A lone tryptophan stood out among the many arginines of the binding site on this target, an Activator of Hsp90 ATPase-like protein from Georgenia. It sat in a helix beside a surface built mainly from strands.

Target sequence: MGIRGQEQQVGDERLEAATGRSRAAWYTLLDDAGAREWDHARIARWLGGEHDVDAWWAQSVTVGYEQARGLRLPGQSSLGHFEAGVTRTLHATAEQVWPYLGEEDLRSDWLDVDWPLVGATEPRSLRLRGDDGSRVSVLLQAVPPGRDGRAKVRVAVQHTRLPGADAVAETKEFWRACLDRLAAAVGSGS

Starting minibinder, 65 residues: RRGEPFTPEERAELFRAFQGIEESMRRAEEGPGNINPDDIELMWEMEERNPEELDEVRREFYRQQ

The predicted pose of the binder on its target:
């Protein structure tokens, strides 16, 4: 199973369909090009410039390659910090969700912390400082409705500057649970 | 350093960061996030340095979307 485990399998079929090569084939090409000696930005530029990989997939391949070659620990950013990211799609409008981010009483329905609010940009983002000095960004993006016509909004949490690699998996589990509660709160309050 | 204006190069980097975040979210389904944390960190650093100018850049970016 390894570090490519459960979550990476979902994207590997999409990656091959989108880029024309498997993840393993990309890693072989990168090795042959000498990418073990490159920084993150150079790997990503090579994939985009030499092989026309769009930026989304280039980021995925670059991070996976770095991890597979021991150049990056799971959750480690290119600056060496550790982070956890979680995304959830809700059947709601951004207008329906935003009060649960911006209003403290509604936020407490799904996120029971005493982390200081650093900033909010309605209806787009909320920023909190974790009690360990970490940084929390909660982002909203309205996306086109699916075939059933129901409104959809994506909620993304990026929790950066975690204290170490050991915190990454636990932080992801914490946010998945929080976002489950957000989905329930938005559904029952609408 | 608070209040220090952004250079043209820093403003361009912020635009690329906003573009990267938006694209990552548009392609995301559920599960692990795919947002580049370096883009998030850049925004945090620039907000701490000059929150008013970051707001200006943010408004400019979304106006062009």
């Amino acid at each position: 199973m390894g570090i490519r485990g459960q979550e990476q399998q979902v994207g590997d079929e999409r990656l091959e369909a989108a880029t024309g090569r498997s993840r393993a084939a990309w890693y072989t090409l990168l090795d042959d090009a000498g990418a073990r000696e490159w920084d993150h930005a150079r790997i990503a530029r090579w994939l985009g410039g030499e092989h026309d990989v769009d930026a989304w997939w280039a980021q995925s391949v670059t991070v996976g390659y770095e991890q597979a070659r021991g150049l990056r620990l799971p959750g480690q950013s290119s600056l060496g910090h550790f982070e956890a990211g979680v995304t959830r799609t809700l059947h709601a409008t951004a207008e329906q969700v935003w009060p649960y981010l911006g209003e403290e009483d509604l936020r407490s329905d799904w996120l029971d912390v005493d982390w200081p609010l650093v900033g909010a940009t309605e209806p787009r983002s909320l920023r909190l400082r974790g009690d360990d000095g970490s940084r929390v960004s909660v982002l909203l993006q309205a996306v086109p409705p699916g075939r059933d016509g129901r409104a959809k909004v994506r909620v993304a949490v990026q929790h950066t500057r975690l204290p170490g690699a050991d915190a990454v998996a636990e932080t992801k589990e914490f946010w998945r649970a929080c976002l489950d509660r957000l989905a329930a709160a938005v559904g029952s309050g609408s | 350093r608070r209040g220090e204006p952004f250079t043209p190069e820093e403003r361009a980097e912020l635009f690329r960061a906003f573009q990267g975040i938006e694209e990552s979210m548009r392609r995301a389904e559920e599960g692990p996030g795919n947002i580049n944390p370096d883009d998030i960190e850049l925004m945090w650093e620039m907000e701490e340095r000059n929150p008013e100018e970051l707001d200006e850049v943010r408004r400019e970016f979304y106006r062009q979307q």

Each candidate carried one or more swaps in the binder and was compared with the best design so far, from which it was made. All structures and binding effects here came from computation, not from laboratory measurement.

## Candidate 1: R26K, R27H, E48R

In binder helix 1, R26 made backbone hydrogen bonds to target Q141 and R154, while R27 paired with target D54 and lay against the tryptophan, W56. In helix 2, E48 formed salt bridges with target R129 and R135.

The predicted effect was strongly unfavorable. K26 and H27 kept the same partners, though the D54 salt bridge became a hydrogen bond. R48 had no steady contact, plausibly because the target's arginines repelled it.

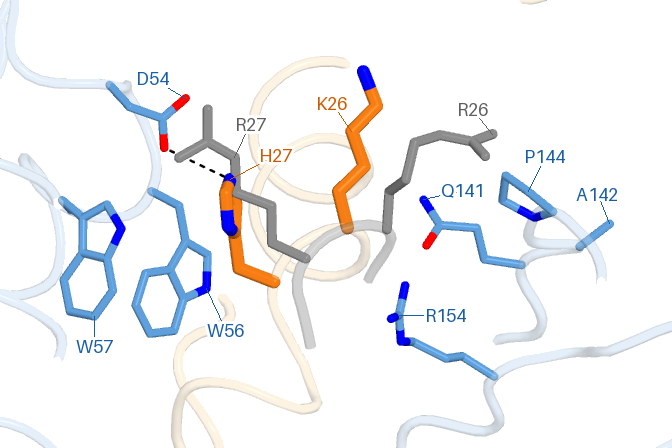
R27H and R26K near target D54, W56, Q141 and R154, with old side chains gray, new ones orange and target residues blue. Dashes in these pictures mark polar contacts in a single prediction; the description keeps to bonds found in a majority of the models.

## Candidate 2: W44E

W44, in binder helix 2, rested on target V118, R127, L128 and R135 and hydrogen-bonded to S137.

The model said W44E greatly weakened the interface. E44 bonded to target R135 and T160, while binder E41 lost its bonds to both. The glutamate apparently gave up broad packing only to compete with a neighbor.

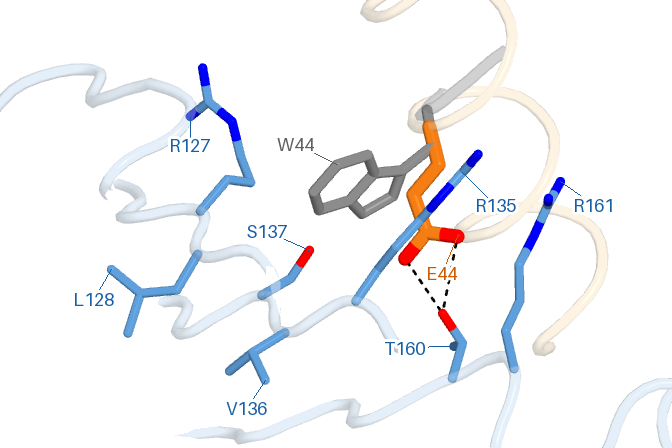
W44E beside target R127, R135, S137 and T160.

## Candidate 3: I35L

I35, in the loop between binder helices 1 and 2, leaned on target Q158.

The I35L variant lost predicted affinity. Leucine still touched Q158 and added a backbone hydrogen bond, so local contacts did not explain the loss. Farther away, binder E41 lost contacts with target T160 and R161.

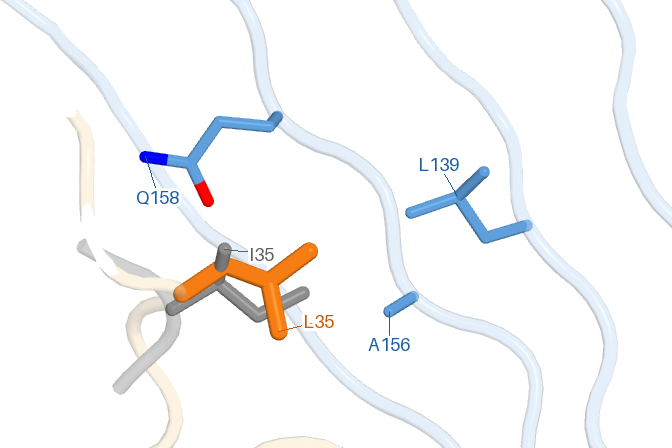
I35L near target L139, A156 and Q158.

## Candidate 4: E29D, E30F, N36G, E41P

In the binder loop, E29 paired with target R154, E30 had no steady partner, and N36 grazed target Q59. E41, in helix 2, engaged target R135, T160 and R161.

The prediction was strongly unfavorable. The binder could not be placed reliably, leaving no contacts to interpret. Proline may have disrupted helix 2, but its effect was not isolated.

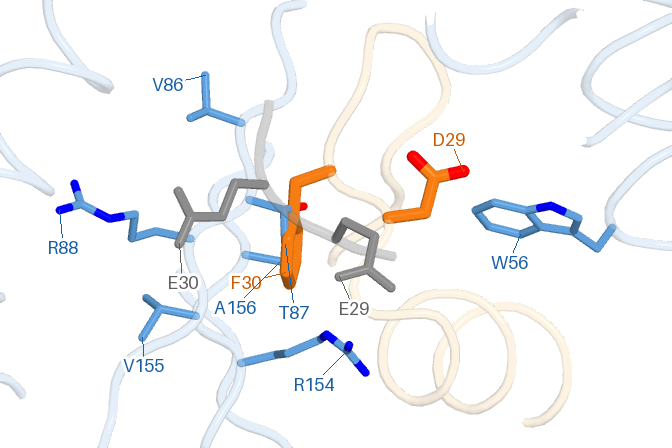
E30F and E29D, laid onto the earlier design's pose, near target T87, R88 and R154.

## Candidate 5: I35F

This swap put an aromatic ring where binder I35 met target Q158.

According to the model, the interface weakened. F35 reached target A156 as well as Q158, but binder E41 again lost contacts with target T160 and R161. Together with leucine, this suggested that isoleucine's shape, branched close to the backbone, mattered more than added reach.

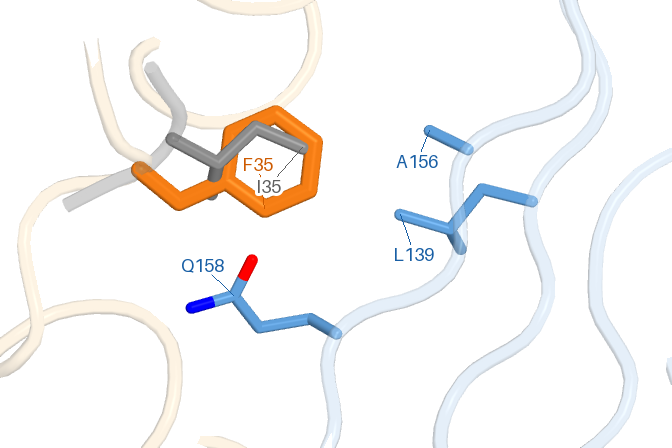
I35F beside target L139, A156 and Q158.

## Candidate 6: E29Y, P32A, D38W

Binder E29 formed a salt bridge with target R154, and nearby P32 brushed target E7. D38, early in helix 2, hydrogen-bonded to target S78.

This variant lost much of its predicted affinity. Y29 lay against target V10 and R14, A32 had no steady partner, and W38 kept the S78 bond while touching target L79. The new packing probably failed to repay the lost polar contacts.

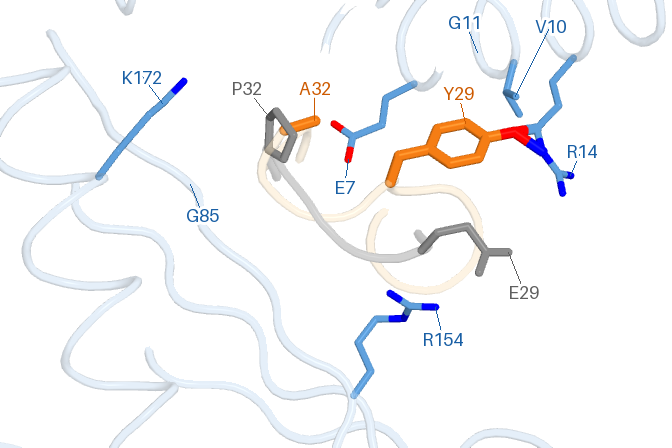
E29Y and P32A near target E7, V10, R14 and R154.

## Candidate 7: E30D

E30, in the binder loop, had no lasting contact with the target.

The computed effect was favorable, and E30D was carried forward. D30 settled against target R88 and T89 and hydrogen-bonded to T89, including its backbone. Binder E29 also switched its salt bridge from target R154 to R14. With the charge unchanged, the likely benefit was a shorter side chain that fitted against this strand.

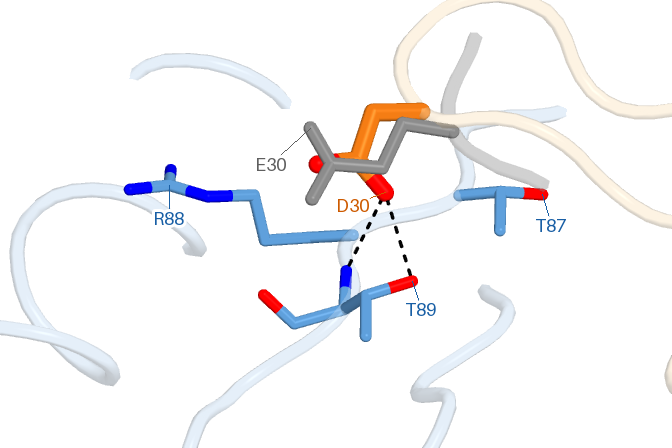
E30D beside target T87, R88 and T89.

## Candidate 8: E22W, R26A, R27Y, D38N

In binder helix 1, E22 bonded to target R124 and Q141, R26 to Q141 and R154, and R27 touched W56. Binder D38 held target S78.

The model left the interface about as strong, and the swaps were not kept. W22 lost the salt bridge but lay against Q141, and Y27 only grazed R154. Backbone bonds from W22 and A26 survived, as did a bond from N38 to S78, perhaps explaining the tolerance.

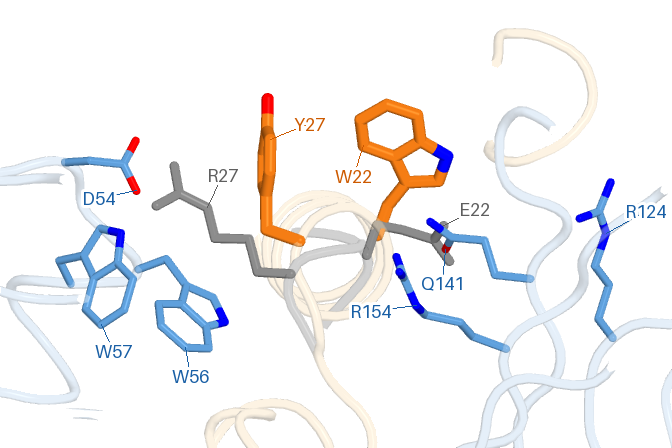
R27Y and E22W near target W56, R124, Q141 and R154.

## Candidate 9: S24L, R27G, E48W

Binder S24 hydrogen-bonded to target W56, on which binder R27 also rested. E48 paired with target R129 and R135.

Predicted affinity fell sharply. L24 and G27 scarcely reached W56, and W48 found no steady partner. Loosening the hold on either the target's tryptophan or its arginines could have been responsible.

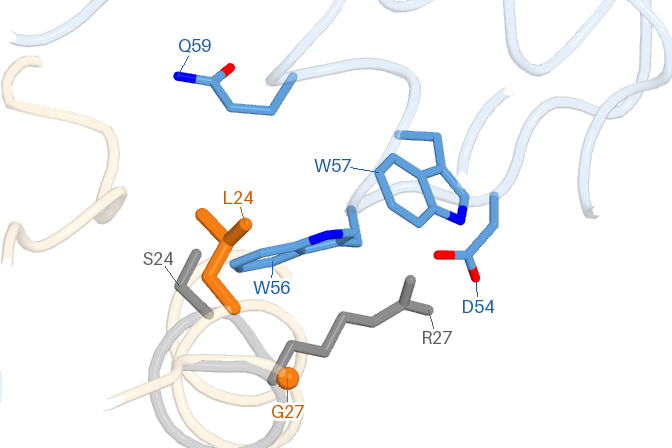
R27G and S24L near target D54, W56 and Q59.

## Candidate 10: R26E, R27E, R58E

Binder R26 bonded through its backbone to target Q141 and R154, and R27 touched target W56. In helix 3, R58 lay on target T121, close to the like charge of target R127.

The prediction was favorable, and all three swaps were kept. E58 formed a salt bridge with R127 and hydrogen bonds to target T121 and S125. E26 retained the Q141 bond, while E27 had no steady contact in this structure. Turning repulsion into attraction at position 58 was a plausible cause, though it was not tested alone.

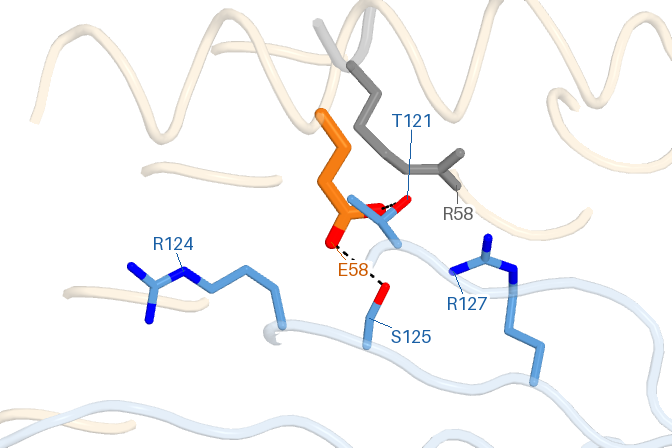
R58E beside target T121, S125 and R127.

## Candidate 11: P32D, W44E, D55E, E58M

Binder P32 skimmed target G85 through T87, and W44 covered the patch around target R127 and R135. In helix 3, D55 and E58 bonded to target T121, with E58 also holding S125 and R127.

The variant gained predicted affinity and became the best design so far. D32 formed salt bridges with target K172 and R176, and E44 engaged target R135, T160 and R161. M58 lay against its predecessor's partners, E55 made only faint contact, and binder E41 shifted to target S77 and H81. Since W44E alone had fared badly, its companions or the earlier swaps presumably compensated, perhaps through the new loop salt bridges.

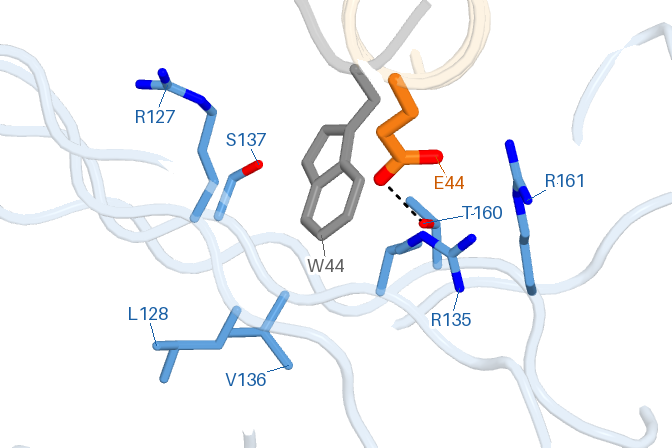
W44E near target R135, T160 and R161.

## Candidate 12: E41S

Binder E41 now hydrogen-bonded to target S77 and H81.

E41S had essentially no predicted effect and was not kept. Serine only brushed H81, which suggested that those hydrogen bonds contributed little in this setting.

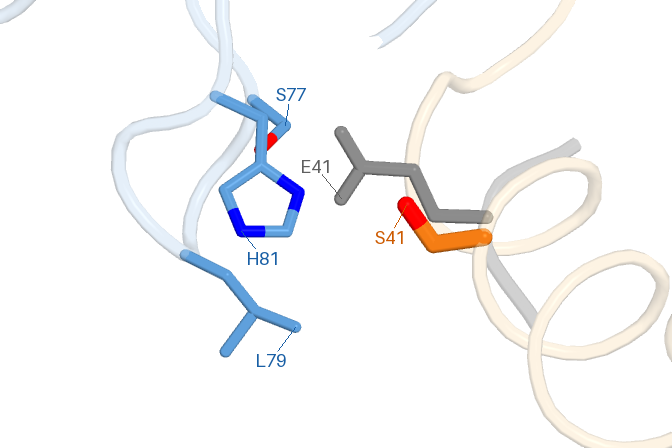
E41S beside target S77, L79 and H81.

## Candidate 13: S24K, A28S, E41F

Binder S24 bonded to target W56, A28 in the loop grazed target T87 and R154, and E41 held target S77 and H81.

The model said the interface stayed about as strong, and the swaps were set aside. K24 lost steady contact, S28 hydrogen-bonded to R154, and F41 spread over target S77, L79, H81 and T160. Gains and losses may have canceled.

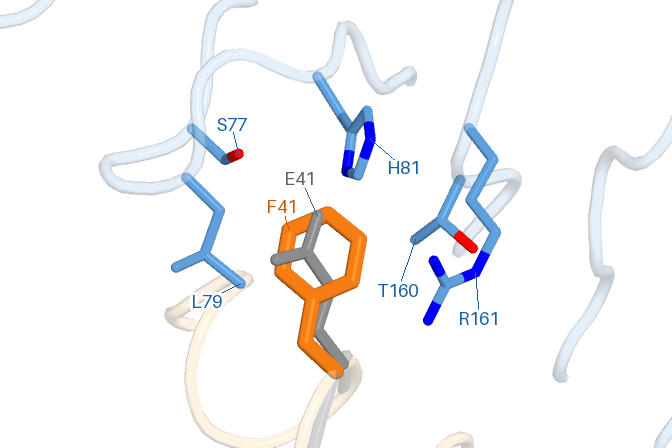
E41F among target S77, L79, H81 and T160.

## Candidate 14: I21A, S24N, M25K, E44Q

In binder helix 1, I21 brushed target L139, S24 held W56, and M25 nestled among L139, L140, Q141, R154 and A156. Binder E44 engaged target R135, T160 and R161.

The variant suffered a large loss of predicted affinity. K25 left L139, L140 and A156 for target A142 and V143. N24 lost W56, Q44 lost the R161 salt bridge, and A21 stayed marginal. Placing a charge on a largely nonpolar patch was a likely cause.

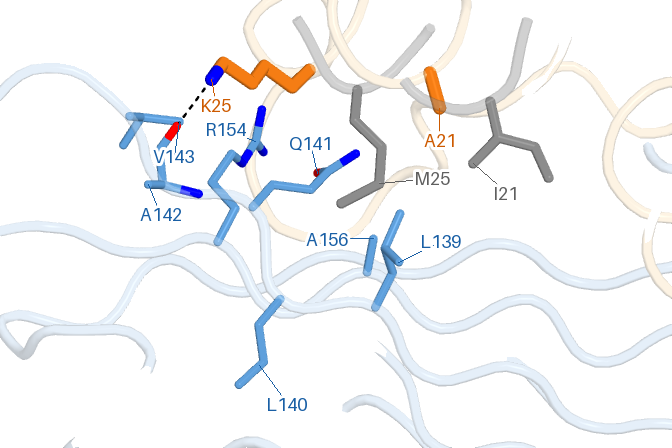
M25K and I21A near target L139, Q141, V143 and A156.

## Candidate 15: E44Q

This swap alone removed the charge that paired binder E44 with target R161.

The prediction showed no appreciable effect, and E44 stayed. Q44 still touched target R135 and hydrogen-bonded to T160. The salt bridge therefore seemed dispensable, pointing to the other swaps in the previous candidate's loss.

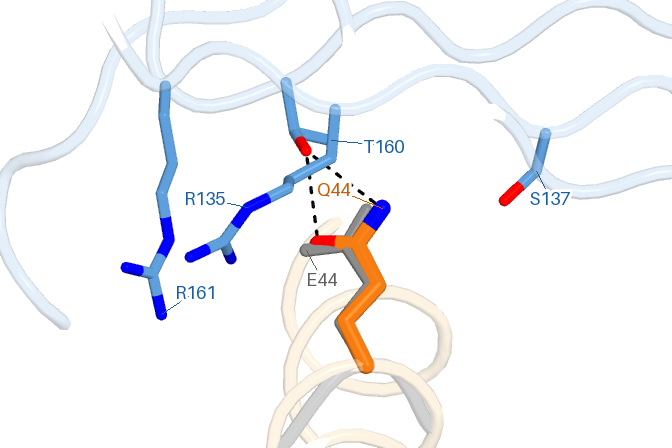
E44Q beside target R135, T160 and R161.

## Candidate 16: I35V, E44L, E45N, E48I

Binder I35 rested on target Q158. Along helix 2, E44 and E48 engaged target R135 and R161, while E45 grazed target L79 and R161.

The model indicated a far weaker interface and gave no trustworthy placement. Stripping three acids from a helix facing arginines probably spoiled the charge match.

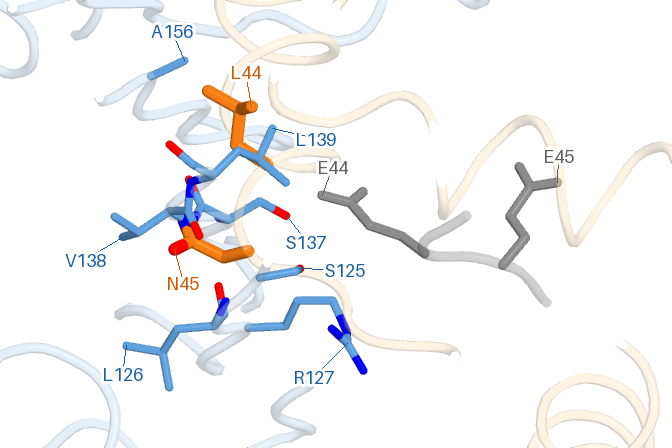
E44L and E45N, laid onto the earlier design's pose, with target R127, S137 and L139.

## Candidate 17: G33P, E44V, E55D

Binder G33 shared a backbone-to-backbone hydrogen bond with target G85. E44 held target R135, T160 and R161, and E55 skimmed target A120 and T121.

The variant's computed affinity dropped steeply. P33 touched target G85 and V86 without the hydrogen bond, and V44 kept only R135, although D55 bonded to target T121 and R127. Proline lacks a backbone NH and restricts bending, so it may have spoiled the loop's pairing with the strand.

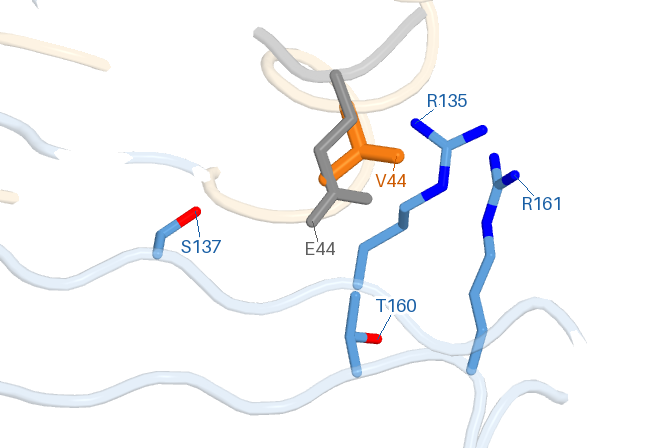
E44V near target R135, T160 and R161.

## Candidate 18: E26R, G33P, E44W, L54F

Binder E26 made backbone bonds to target Q141 and R154, as G33 did to target G85. E44 engaged target R135, T160 and R161, and L54 in helix 3 brushed target R127.

The predicted effect was strongly unfavorable. W44 recovered its broad packing and F54 lay on R127, but R26 kept only Q141 and P33 again lacked the G85 bond. G33P thus accompanied two large losses, making it a suspect without isolating it.

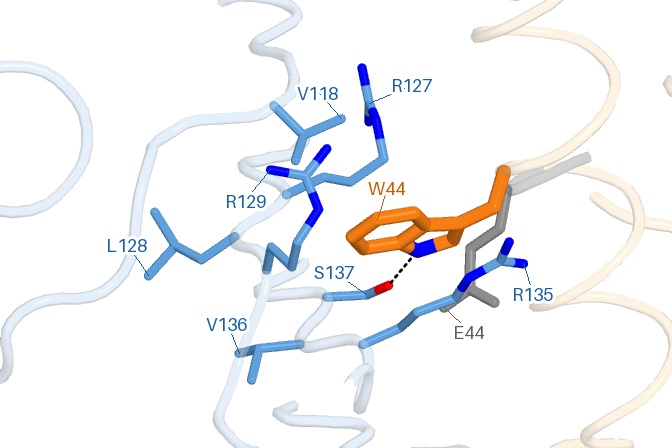
E44W among target V118, R127, R135 and S137.

## What the target wanted

Candidate 11 was the best overall, with a confidently modelled interface predicted to be far better than the start. It carried R26E, R27E, E30D, P32D, W44E, D55E and R58M.

Final sequence: RRGEPFTPEERAELFRAFQGIEESMEEAEDGDGNINPDDIELMEEMEERNPEELEEVMREFYRQQ

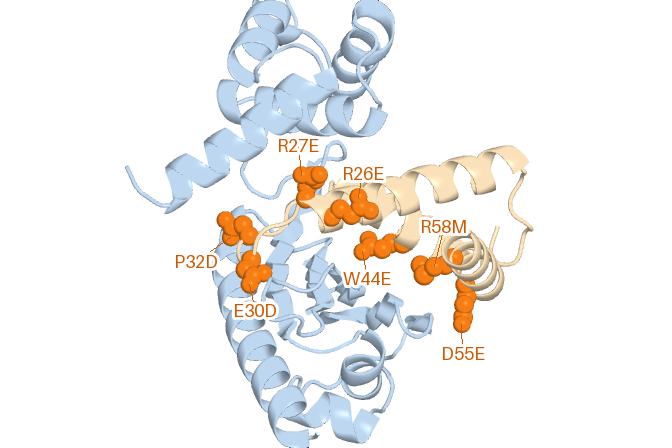
The final complex, with the target pale blue, the binder pale orange and side chains changed from the start as orange spheres.

The predictions favored an acidic binder against this arginine-rich surface. In the binder loop, they favored a short acid at 30 beside target T89, the only gain isolated by a single swap, and isoleucine over leucine or phenylalanine at 35. Grouped swaps supported, less directly, an acid at 32 facing target K172 and R176 and glycine at 33 against target G85. They likewise pointed to methionine at 25 on the patch around target L139 and glutamate at 48 near target R135.

Binder position 41 tolerated small or aromatic side chains in the final setting, where 44 accepted glutamate or glutamine, and both glutamate and methionine at 58 appeared in improved designs. The changes to avoid, judging by the combinations predicted to fare worst, were a charge at 25, proline at 33 or 41, and loss of the acid at 48, as well as trading W44 for glutamate without supporting swaps.